The target is a DUF2642 domain-containing protein from Lacticaseibacillus.

Target sequence: MLMAQRTTEIISILEDALLTKRPVQIHTIDKRKLHGVIDAITPGQVKPYADRSTVTITTAKGETRVQEYAIAKIAWA

Starting antibody Fv, numbered sequentially along each chain: VH: DVQLQQSGAELVRPGASVKLSCKASGYSLTDIALHWVKQTPVHGLEWIGAIVPKVDTNAYSQKFKGKATKTADKSSSTAYMELRSLTSEDSAVYYCTINSLSDEDINYWGQGTLVTVSS VL: DIVMTQSPKSMSMSVGERVTLSCKASENVFDDVSWYQQKPEQSPKLLIYGASTRKTGVPDRFTGSGSATDFTLTLSSVQAEDLADYYCGQDYDEPYTFGAGTKLELK

Predicted complex (target, then binder):
């Protein structure tokens, strides 16, 4: 029933959400739900492992972080 | 010292509207989420929604969509909630409460506003 | 909506007793649970956030524990000023929800 969201779509929505500050709903691979605004996408700093990005999200509870690779689904809220 | 001062008690008729206020003193609205919570003996504590001025979001519990409208005025550090089409089910104490976006230890509650809807 | 179920509804205690309050979530809320104290004619006051972190200024006789769906608040030695209603709440998923509360009374 559920359609898998493609990685390219996830990345595209993340980038648009960061630029526009439009709210999103995120589901993580461990089934956590996050609803909020993306404040930052921060790449990893140490090569050769610098290709991991961290997404910072502001929710009504507060600011939280999730690894980009851990995002299973993202949609506009 | 941080203080949330809520507007005074309201005695209103069915069908009317009321606009409640919550003024923050000693704290900026720029790094907080402001929530509204309803309390009745029958239903206990119910989350109405939150407004997060920093990112311009205004979330509502589905139960309160169409009933409540929340706004904030950054220049006066005041949040508002309007309740429309009042019925006896809306009689309650209404709280505003804030939490810091960056420090979960920072949380304050207003003193509450009693709304009584009577014919 | 996530249902938070508190037990017992009330309990009578003597000063100095150890008390444990239960809060169960209808689905996994991770550690996104808070505990509140409310005395008569007062607003709720945050005691514990993140399931187990005591808010600054809260006495260390208050201890929160649990994760996922099962949470407890323990008072190691109840004092007269602790007689109040206690609520748990989850801020994992909107709408945020609260338990119905536990009334702690003096025997």
């Amino acid at each position: 029933m559920l359609m898998a969201q493609r990685t390219t779509e996830i990345i595209s929505i993340l980038e648009d959400a960061l630029l526009t500050k439009r709210p999103v709903q995120i589901h993580t691979i461990d089934k956590r739900k996050l609803h909020g605004v993306i404040d930052a996408i921060t790449p990893g700093q140490v090569k050769p492992y610098a290709d991991r990005s961290t997404v910072t999200i502001t929710t009504a509870k507060g600011e939280t972080r999730v690894q980009e690779y851990a995002i299973a689904k993202i949609a506009w809220a | 010292d941080v203080q949330l001062q809520q507007s005074g008690a309201e005695l209103v008729r069915p069908g009317a509207s009321v606009k409640l206020s919550c003024k923050a003193s000693g704290y900026s609205l720029t790094d907080i989420a402001l929530h509204w919570v309803k309390q009745t003996p029958v239903h206990g504590l119910e989350w109405i929604g939150a407004i997060v001025p920093k990112v311009d979001t205004n979330a509502y519990s589905q139960k309160f969509k169409g009933k409540a409208t929340k706004t904030a005025d950054k220049s006066s550090s005041t949040a508002y909630m309007e309740l429309r089409s009042l019925t006896s089910e809306d009689s309650a104490v209404y709280y505003c409460t804030i939490n810091s976006l960056s420090d979960e230890d920072i949380n304050y509650w207003g003193q509450g506003t009693l709304v009584t809807v009577s014919s | 909506d996530i249902v938070m179920t508190q037990s017992p509804k009330s309990m009578s205690m003597s000063v100095g007793e150890r008390v444990t309050l239960s809060c169960k979530a209808s689905e996994n809320v991770f550690d996104d649970v808070s505990w509140y104290q409310q005395k008569p004619e007062q607003s709720p006051k945050l005691l514990i956030y993140g399931a187990s972190t005591r808010k600054t200024g809260v006495p260390d006789r208050f201890t929160g524990s649990g994760s996922a769906t099962d949470f407890t608040l323990t008072l190691s030695s109840v004092q007269a000023e602790d007689l109040a209603d206690y609520y748990c709440g989850q801020d994992y998923d909107e709408p945020y929800t609260f338990g119905a509360g536990t009334k702690l009374e003096l025997k």

All structures and binding effects described here are computed, and none has been measured.

## VH Asn99 and VL Asp32

The first mutant is VH N99Q + VL D32Y. Asn99 hydrogen-bonds to the backbone of target Lys61, while Asp32 forms salt bridges with target Arg32 and Lys61. The pair is computed to be strongly unfavorable, and the starting design remains the parent, the best design so far. No reliable binding pose emerges. Both mutations may disturb the hold on Lys61, but their effects cannot be separated.

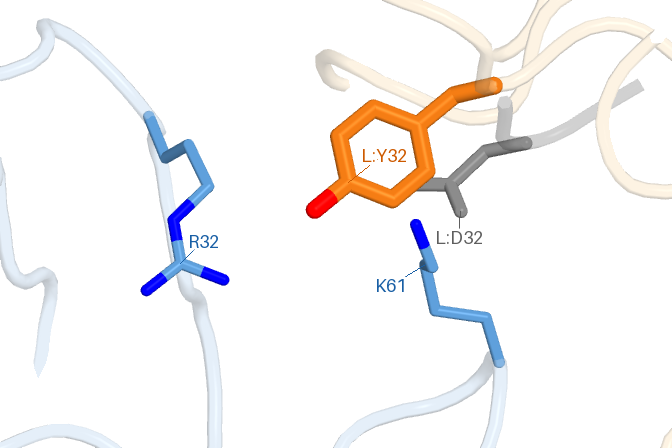
VL D32Y beside target Arg32 and Lys61, with the old side chain gray, the new one orange and target residues blue. Each close-up shows one of several predicted models, with close polar atoms joined by dashes; the text goes by what most predictions agree on, which may be fewer bonds.

## VH Ser102

VH S102K replaces a serine that has no stable contact with the target. The mutation is computed to be favorable and is carried forward. Lys102 lies against target Glu63 and forms a salt bridge with it, while VH Asp31 is no longer close to that glutamate. Trading a repulsion for an attraction probably explains the gain.

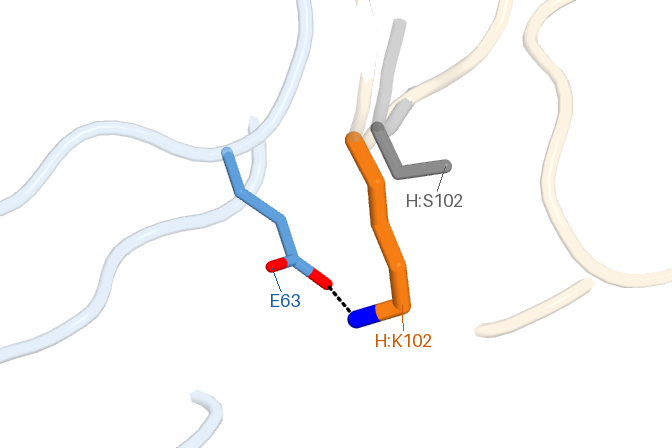
VH S102K with target Glu63.

## VL Tyr96

VL Y96I changes a tyrosine that rests on target Ala60 and hydrogen-bonds to the backbone of target Lys61. A strongly unfavorable effect is computed, so the parent stands. The mutant cannot be placed on the target with confidence, perhaps because isoleucine has neither the ring's reach nor its hydroxyl.

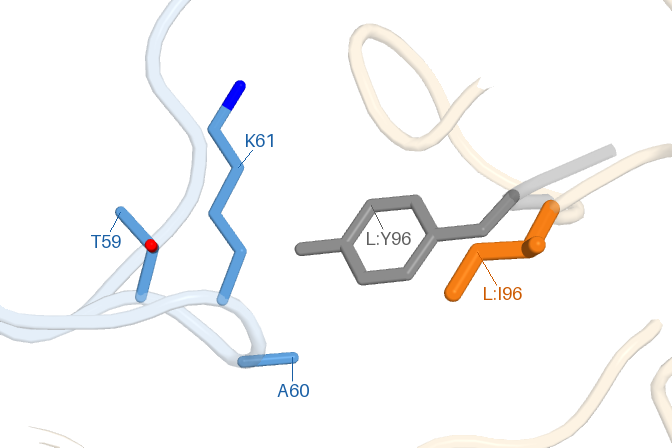
VL Y96I with target Thr59, Ala60 and Lys61.

## VH Val55

In VH V55I, a valine touching target Val37 and Thr58 gains one carbon. This is computed to be unfavorable and is not kept. Isoleucine meets the same residues, and VH Val52 now touches target Ala60, so the contacts do not explain the loss.

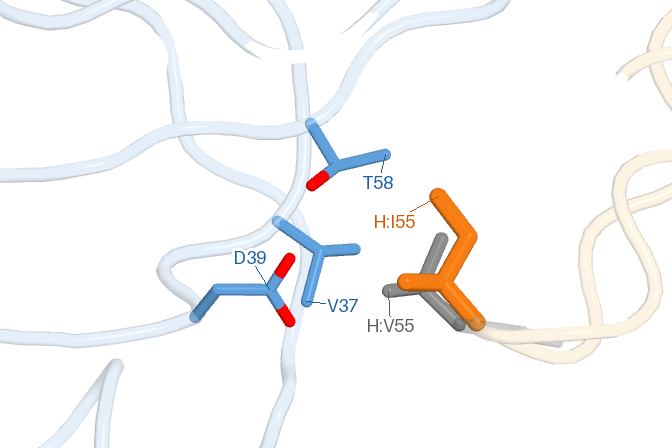
VH V55I with target Val37, Asp39 and Thr58.

## VL Tyr92 and Glu94

The next mutant is VL Y92N + E94I. Tyr92 lies along target Arg32 and Lys33, bonding to the latter's backbone, and Glu94 hydrogen-bonds to target His35. The pair is computed to be about neutral, and the parent is retained. Asn92 only grazes its neighbors, while Ile94 makes nonpolar contact with His35. New contacts elsewhere, including a salt bridge from VL Glu27 to target Lys33, may offset the losses.

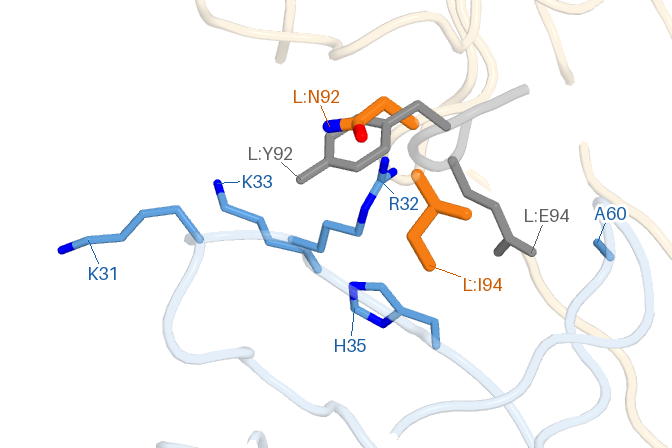
VL Y92N + E94I with target Lys31, Arg32, Lys33, His35 and Ala60.

## VH Leu101

VH L101K alters a leucine that sits against target Thr58 and Gly62 and shares a main-chain hydrogen bond with target Glu63. The substitution is computed to be highly unfavorable and is discarded. No dependable pose is found. Although Glu63 is close, this site probably needs a compact nonpolar side chain more than a charge.

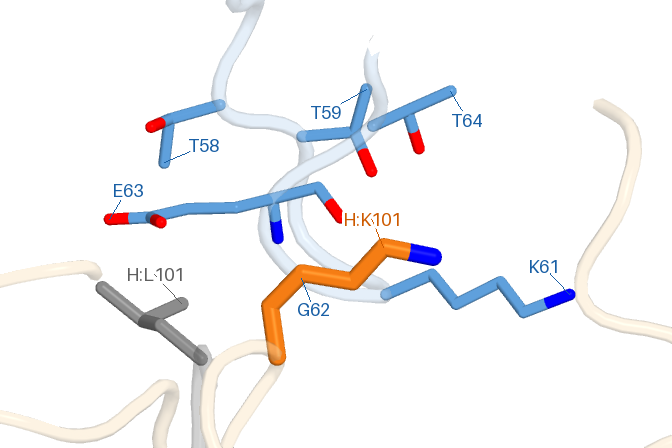
VH L101K, overlaid on the parent's pose, with target Thr58, Thr59 and Lys61 through Thr64.

## VH Asn99

VH N99D converts the amide that bonds to the backbone of target Lys61 into a carboxylate. The computed effect is strongly unfavorable, and Asn99 stays. The complex becomes uncertain. Aspartate matches asparagine in shape but cannot donate a side-chain hydrogen bond, which suggests that the target backbone needs a donor here.

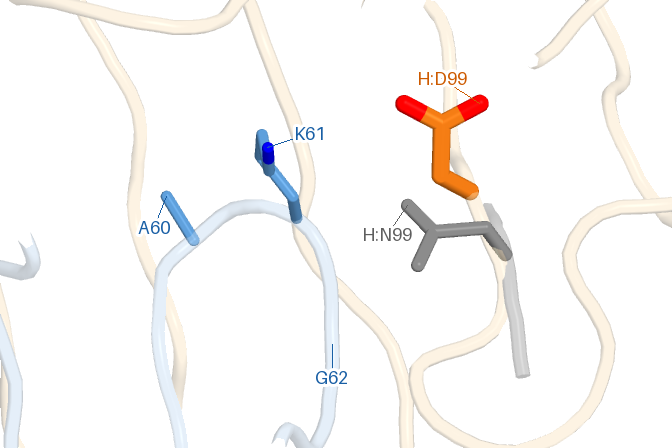
VH N99D with target Ala60, Lys61 and Gly62.

## VH Val55 again

VH V55M puts a longer, flexible chain in place of the valine on target Val37 and Thr58. It is computed to be very unfavorable and is dropped. Methionine contacts target His35, Gly36, Thr59 and Ala60 instead. VH His35 loses its hydrogen bond to the Ala60 backbone, and VH Lys54 its salt bridge to target Glu63, so the new packing seems to displace more valuable interactions.

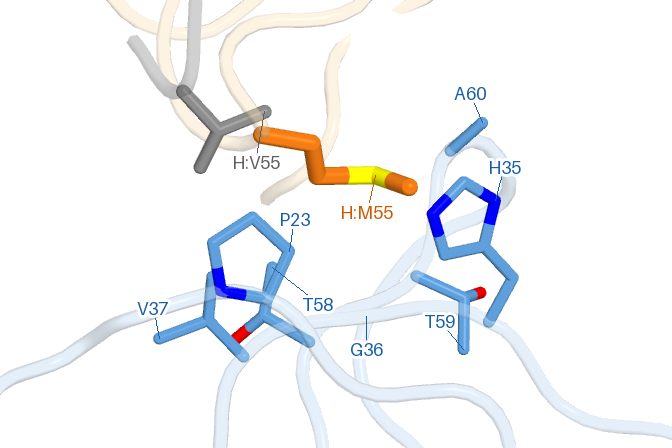
VH V55M, with the parent overlaid on the new pose, near target Pro23, His35 through Val37 and Thr58 through Ala60.

## VH Leu101 again

With VH L101Y, an aromatic ring replaces the leucine against target Thr58 and Gly62. This too is computed to be strongly unfavorable, leaving the parent unchanged. As with lysine, no convincing pose results. Both replacements are longer and more polar than leucine, and may prevent the close approach needed for main-chain pairing with target Glu63.

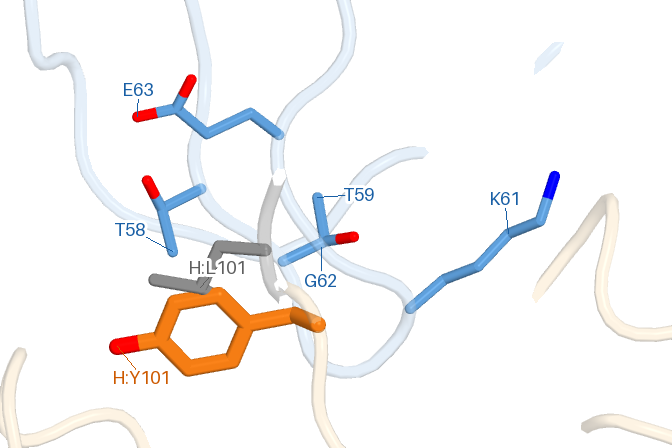
VH L101Y with target Thr58, Thr59, Lys61, Gly62 and Glu63.

## VL Phe30 and Tyr96

VL F30N + Y96L removes two rings: Phe30 rests on target Arg32, and Tyr96 engages target Ala60 and Lys61. The combination is computed to be highly unfavorable and is set aside. Its pose is unresolved. Given the isoleucine result, losing Tyr96 could be sufficient cause, so little can be inferred about Asn30.

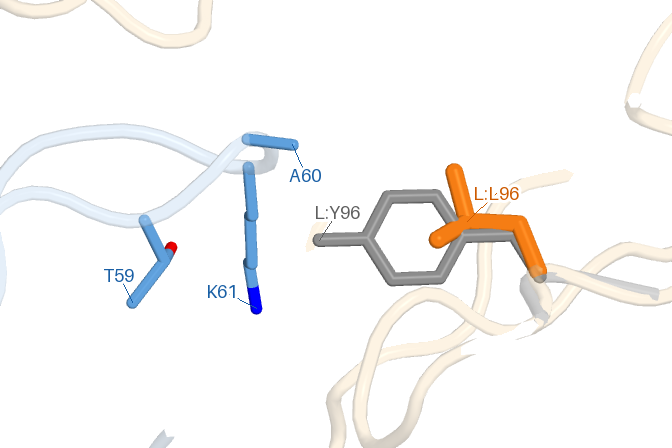
VL Y96L, overlaid on the parent's pose, with target Thr59, Ala60 and Lys61.

## VL Phe30 and Asp93

VL F30L + D93V changes the ring on target Arg32 and an aspartate that forms a salt bridge with target Lys33. Together they are computed to be favorable, and this mutant becomes the parent. Leu30 contacts target Lys31 and Arg32, and Val93 lies against Lys33. VH Asn99 adds a hydrogen bond to the backbone of target Ala60, while VL Asp32 loses its bridge to Arg32. Nonpolar groups may suit the hydrocarbon stems of these basic residues, though neither mutation can be credited alone.

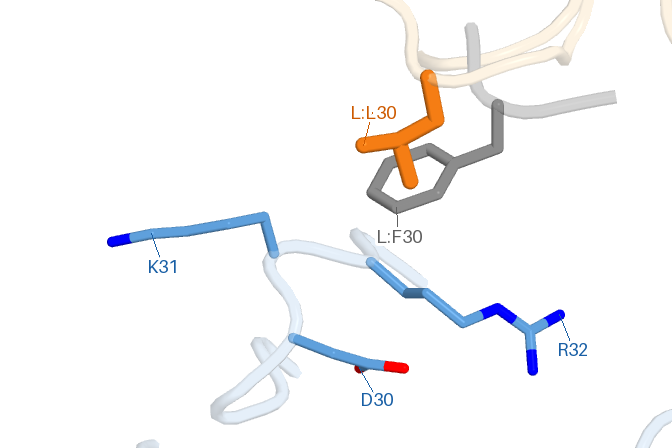
VL F30L with target Asp30, Lys31 and Arg32.

## VH Ala33 and VL Asp91

In VH A33I + VL D91H, the original alanine touches target Ala60 and the aspartate forms a salt bridge with target Lys61. The mutant is computed to be strongly unfavorable and goes no further. It has no credible pose, which could reflect crowding at Ala60, loss of the charge pair, or both.

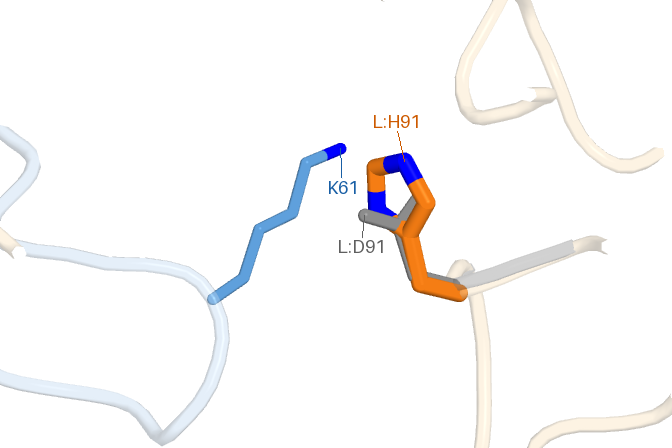
VL D91H, overlaid on the parent's pose, with target Lys61.

## VH Ala50

VH A50P replaces an alanine at the edge of contact with target Ala60. The effect is computed to be unfavorable, so alanine is retained. Proline presses more closely on Ala60, but VH His35 loses its hydrogen bond to that residue's backbone, and the bond is probably worth more than the added contact.

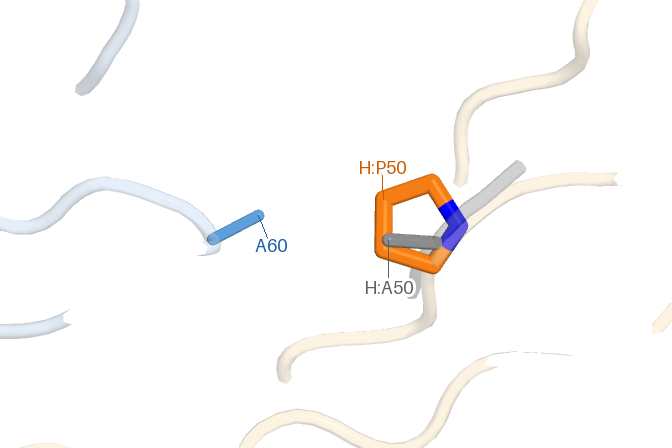
VH A50P with target Ala60.

## A ring at VH position 55

VH V55W introduces tryptophan where valine meets target Val37 and Thr58. The mutation is computed to be unfavorable and is not adopted. Tryptophan keeps both contacts and reaches target Lys21 and Asp39, but the salt bridge between VH Lys54 and target Glu63 is lost, as with methionine. Valine appears to fit better than all three larger residues, although the penalty does not simply follow size.

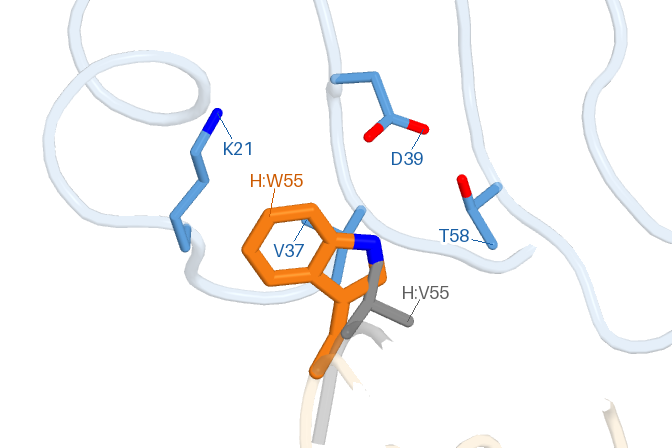
VH V55W with target Lys21, Val37, Asp39 and Thr58.

## VL Val33

VL V33L enlarges a residue with no persistent target contact. It is computed to be essentially neutral, and the parent keeps valine. Leucine also stays clear of the target, which probably accounts for the lack of effect.

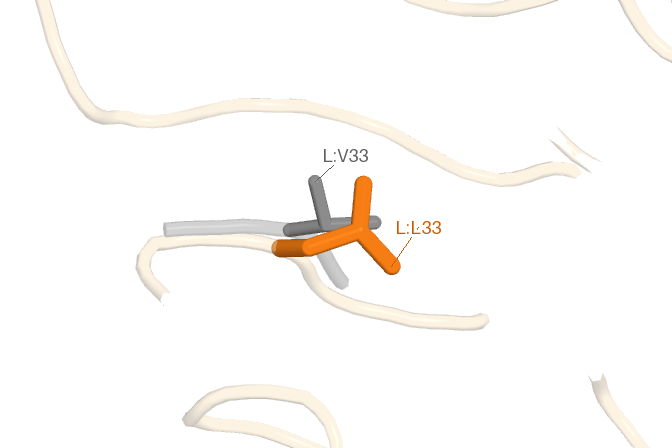
VL V33L, with no target residue near enough to be drawn.

## VH Thr57 and VL Asp32

The next combination is VH T57A + VL D32Y. Thr57 brushes target Pro23 and Val37, and Asp32 forms a salt bridge with target Lys61. A large unfavorable effect is computed, and both mutations are dropped. Ala57 makes no lasting contact, Tyr32 hydrogen-bonds to target Arg32, and VH Asn99 loses its bond to the Lys61 backbone. A weakened hold on Lys61 is plausible, as in the first mutant, but D32Y is not isolated in either.

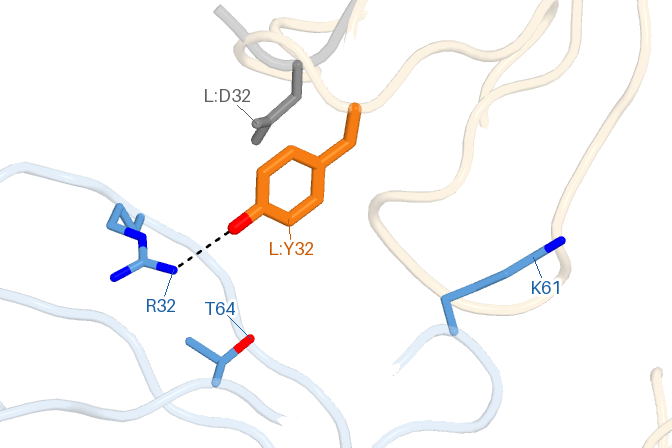
VL D32Y with target Arg32, Lys61 and Thr64.

## VH Thr57

VH T57F places a ring where threonine only skims target Pro23 and Val37. This is computed to be favorable and is kept. Phe57 spreads over target Pro23, His35, Gly36, Val37 and Thr59, and VL Asp91 gains a backbone-mediated hydrogen bond to target Lys61. The ring probably covers a largely nonpolar patch, left open by glycine's lack of a side chain, that threonine is too small to fill.

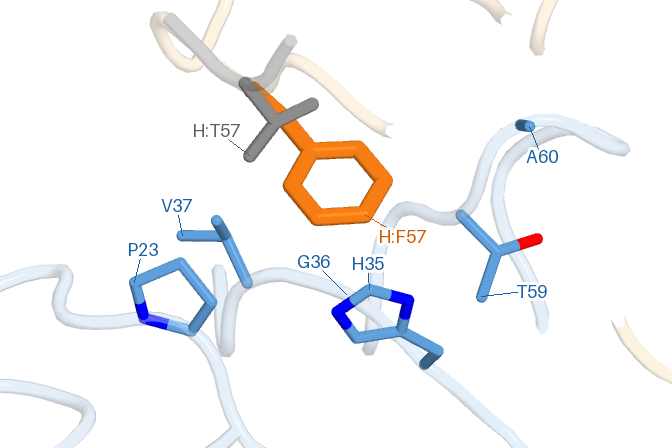
VH T57F with target Pro23, His35, Gly36, Val37, Thr59 and Ala60.

## What the target asks of a binder

The best design carries VH T57F + S102K and VL F30L + D93V. It has a confidently modelled interface and is predicted to bind far better than the starting Fv.

Final sequence: VH: DVQLQQSGAELVRPGASVKLSCKASGYSLTDIALHWVKQTPVHGLEWIGAIVPKVDFNAYSQKFKGKATKTADKSSSTAYMELRSLTSEDSAVYYCTINSLKDEDINYWGQGTLVTVSS VL: DIVMTQSPKSMSMSVGERVTLSCKASENVLDDVSWYQQKPEQSPKLLIYGASTRKTGVPDRFTGSGSATDFTLTLSSVQAEDLADYYCGQDYVEPYTFGAGTKLELK

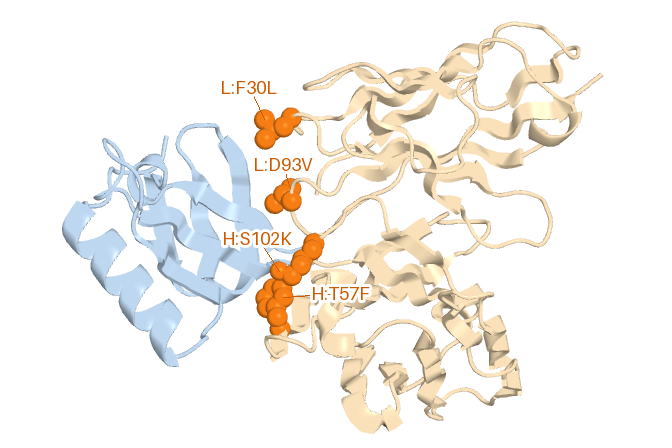
The final complex, with the target pale blue, the binder pale orange and the mutated side chains as orange spheres.

The predictions favor a close, polar fit around the target's Ala60–Lys61 loop. VH His35 and Asn99 hydrogen-bond to its backbone, VL Asp32 and Asp91 pair with the lysine, and VH Ala33 and VL Tyr96 flank the alanine. Beside this loop, target Glu63 suits positive partners, supplied by VH Lys54 and Lys102.

Nonpolar contacts are favored when matched to their sites: leucine at VH position 101, valine at 55 and a broad ring at 57. The target's Lys31–Lys33 stretch appears more tolerant, accepting leucine and valine together at VL positions 30 and 93.

The predictions argue against removing the donor at VH position 99, exchanging VL Tyr96 for an aliphatic residue, or enlarging VH Ala50, Val55 or Leu101. Extra packing is not favored where it costs the hydrogen bond from VH His35 or the salt bridge from VH Lys54.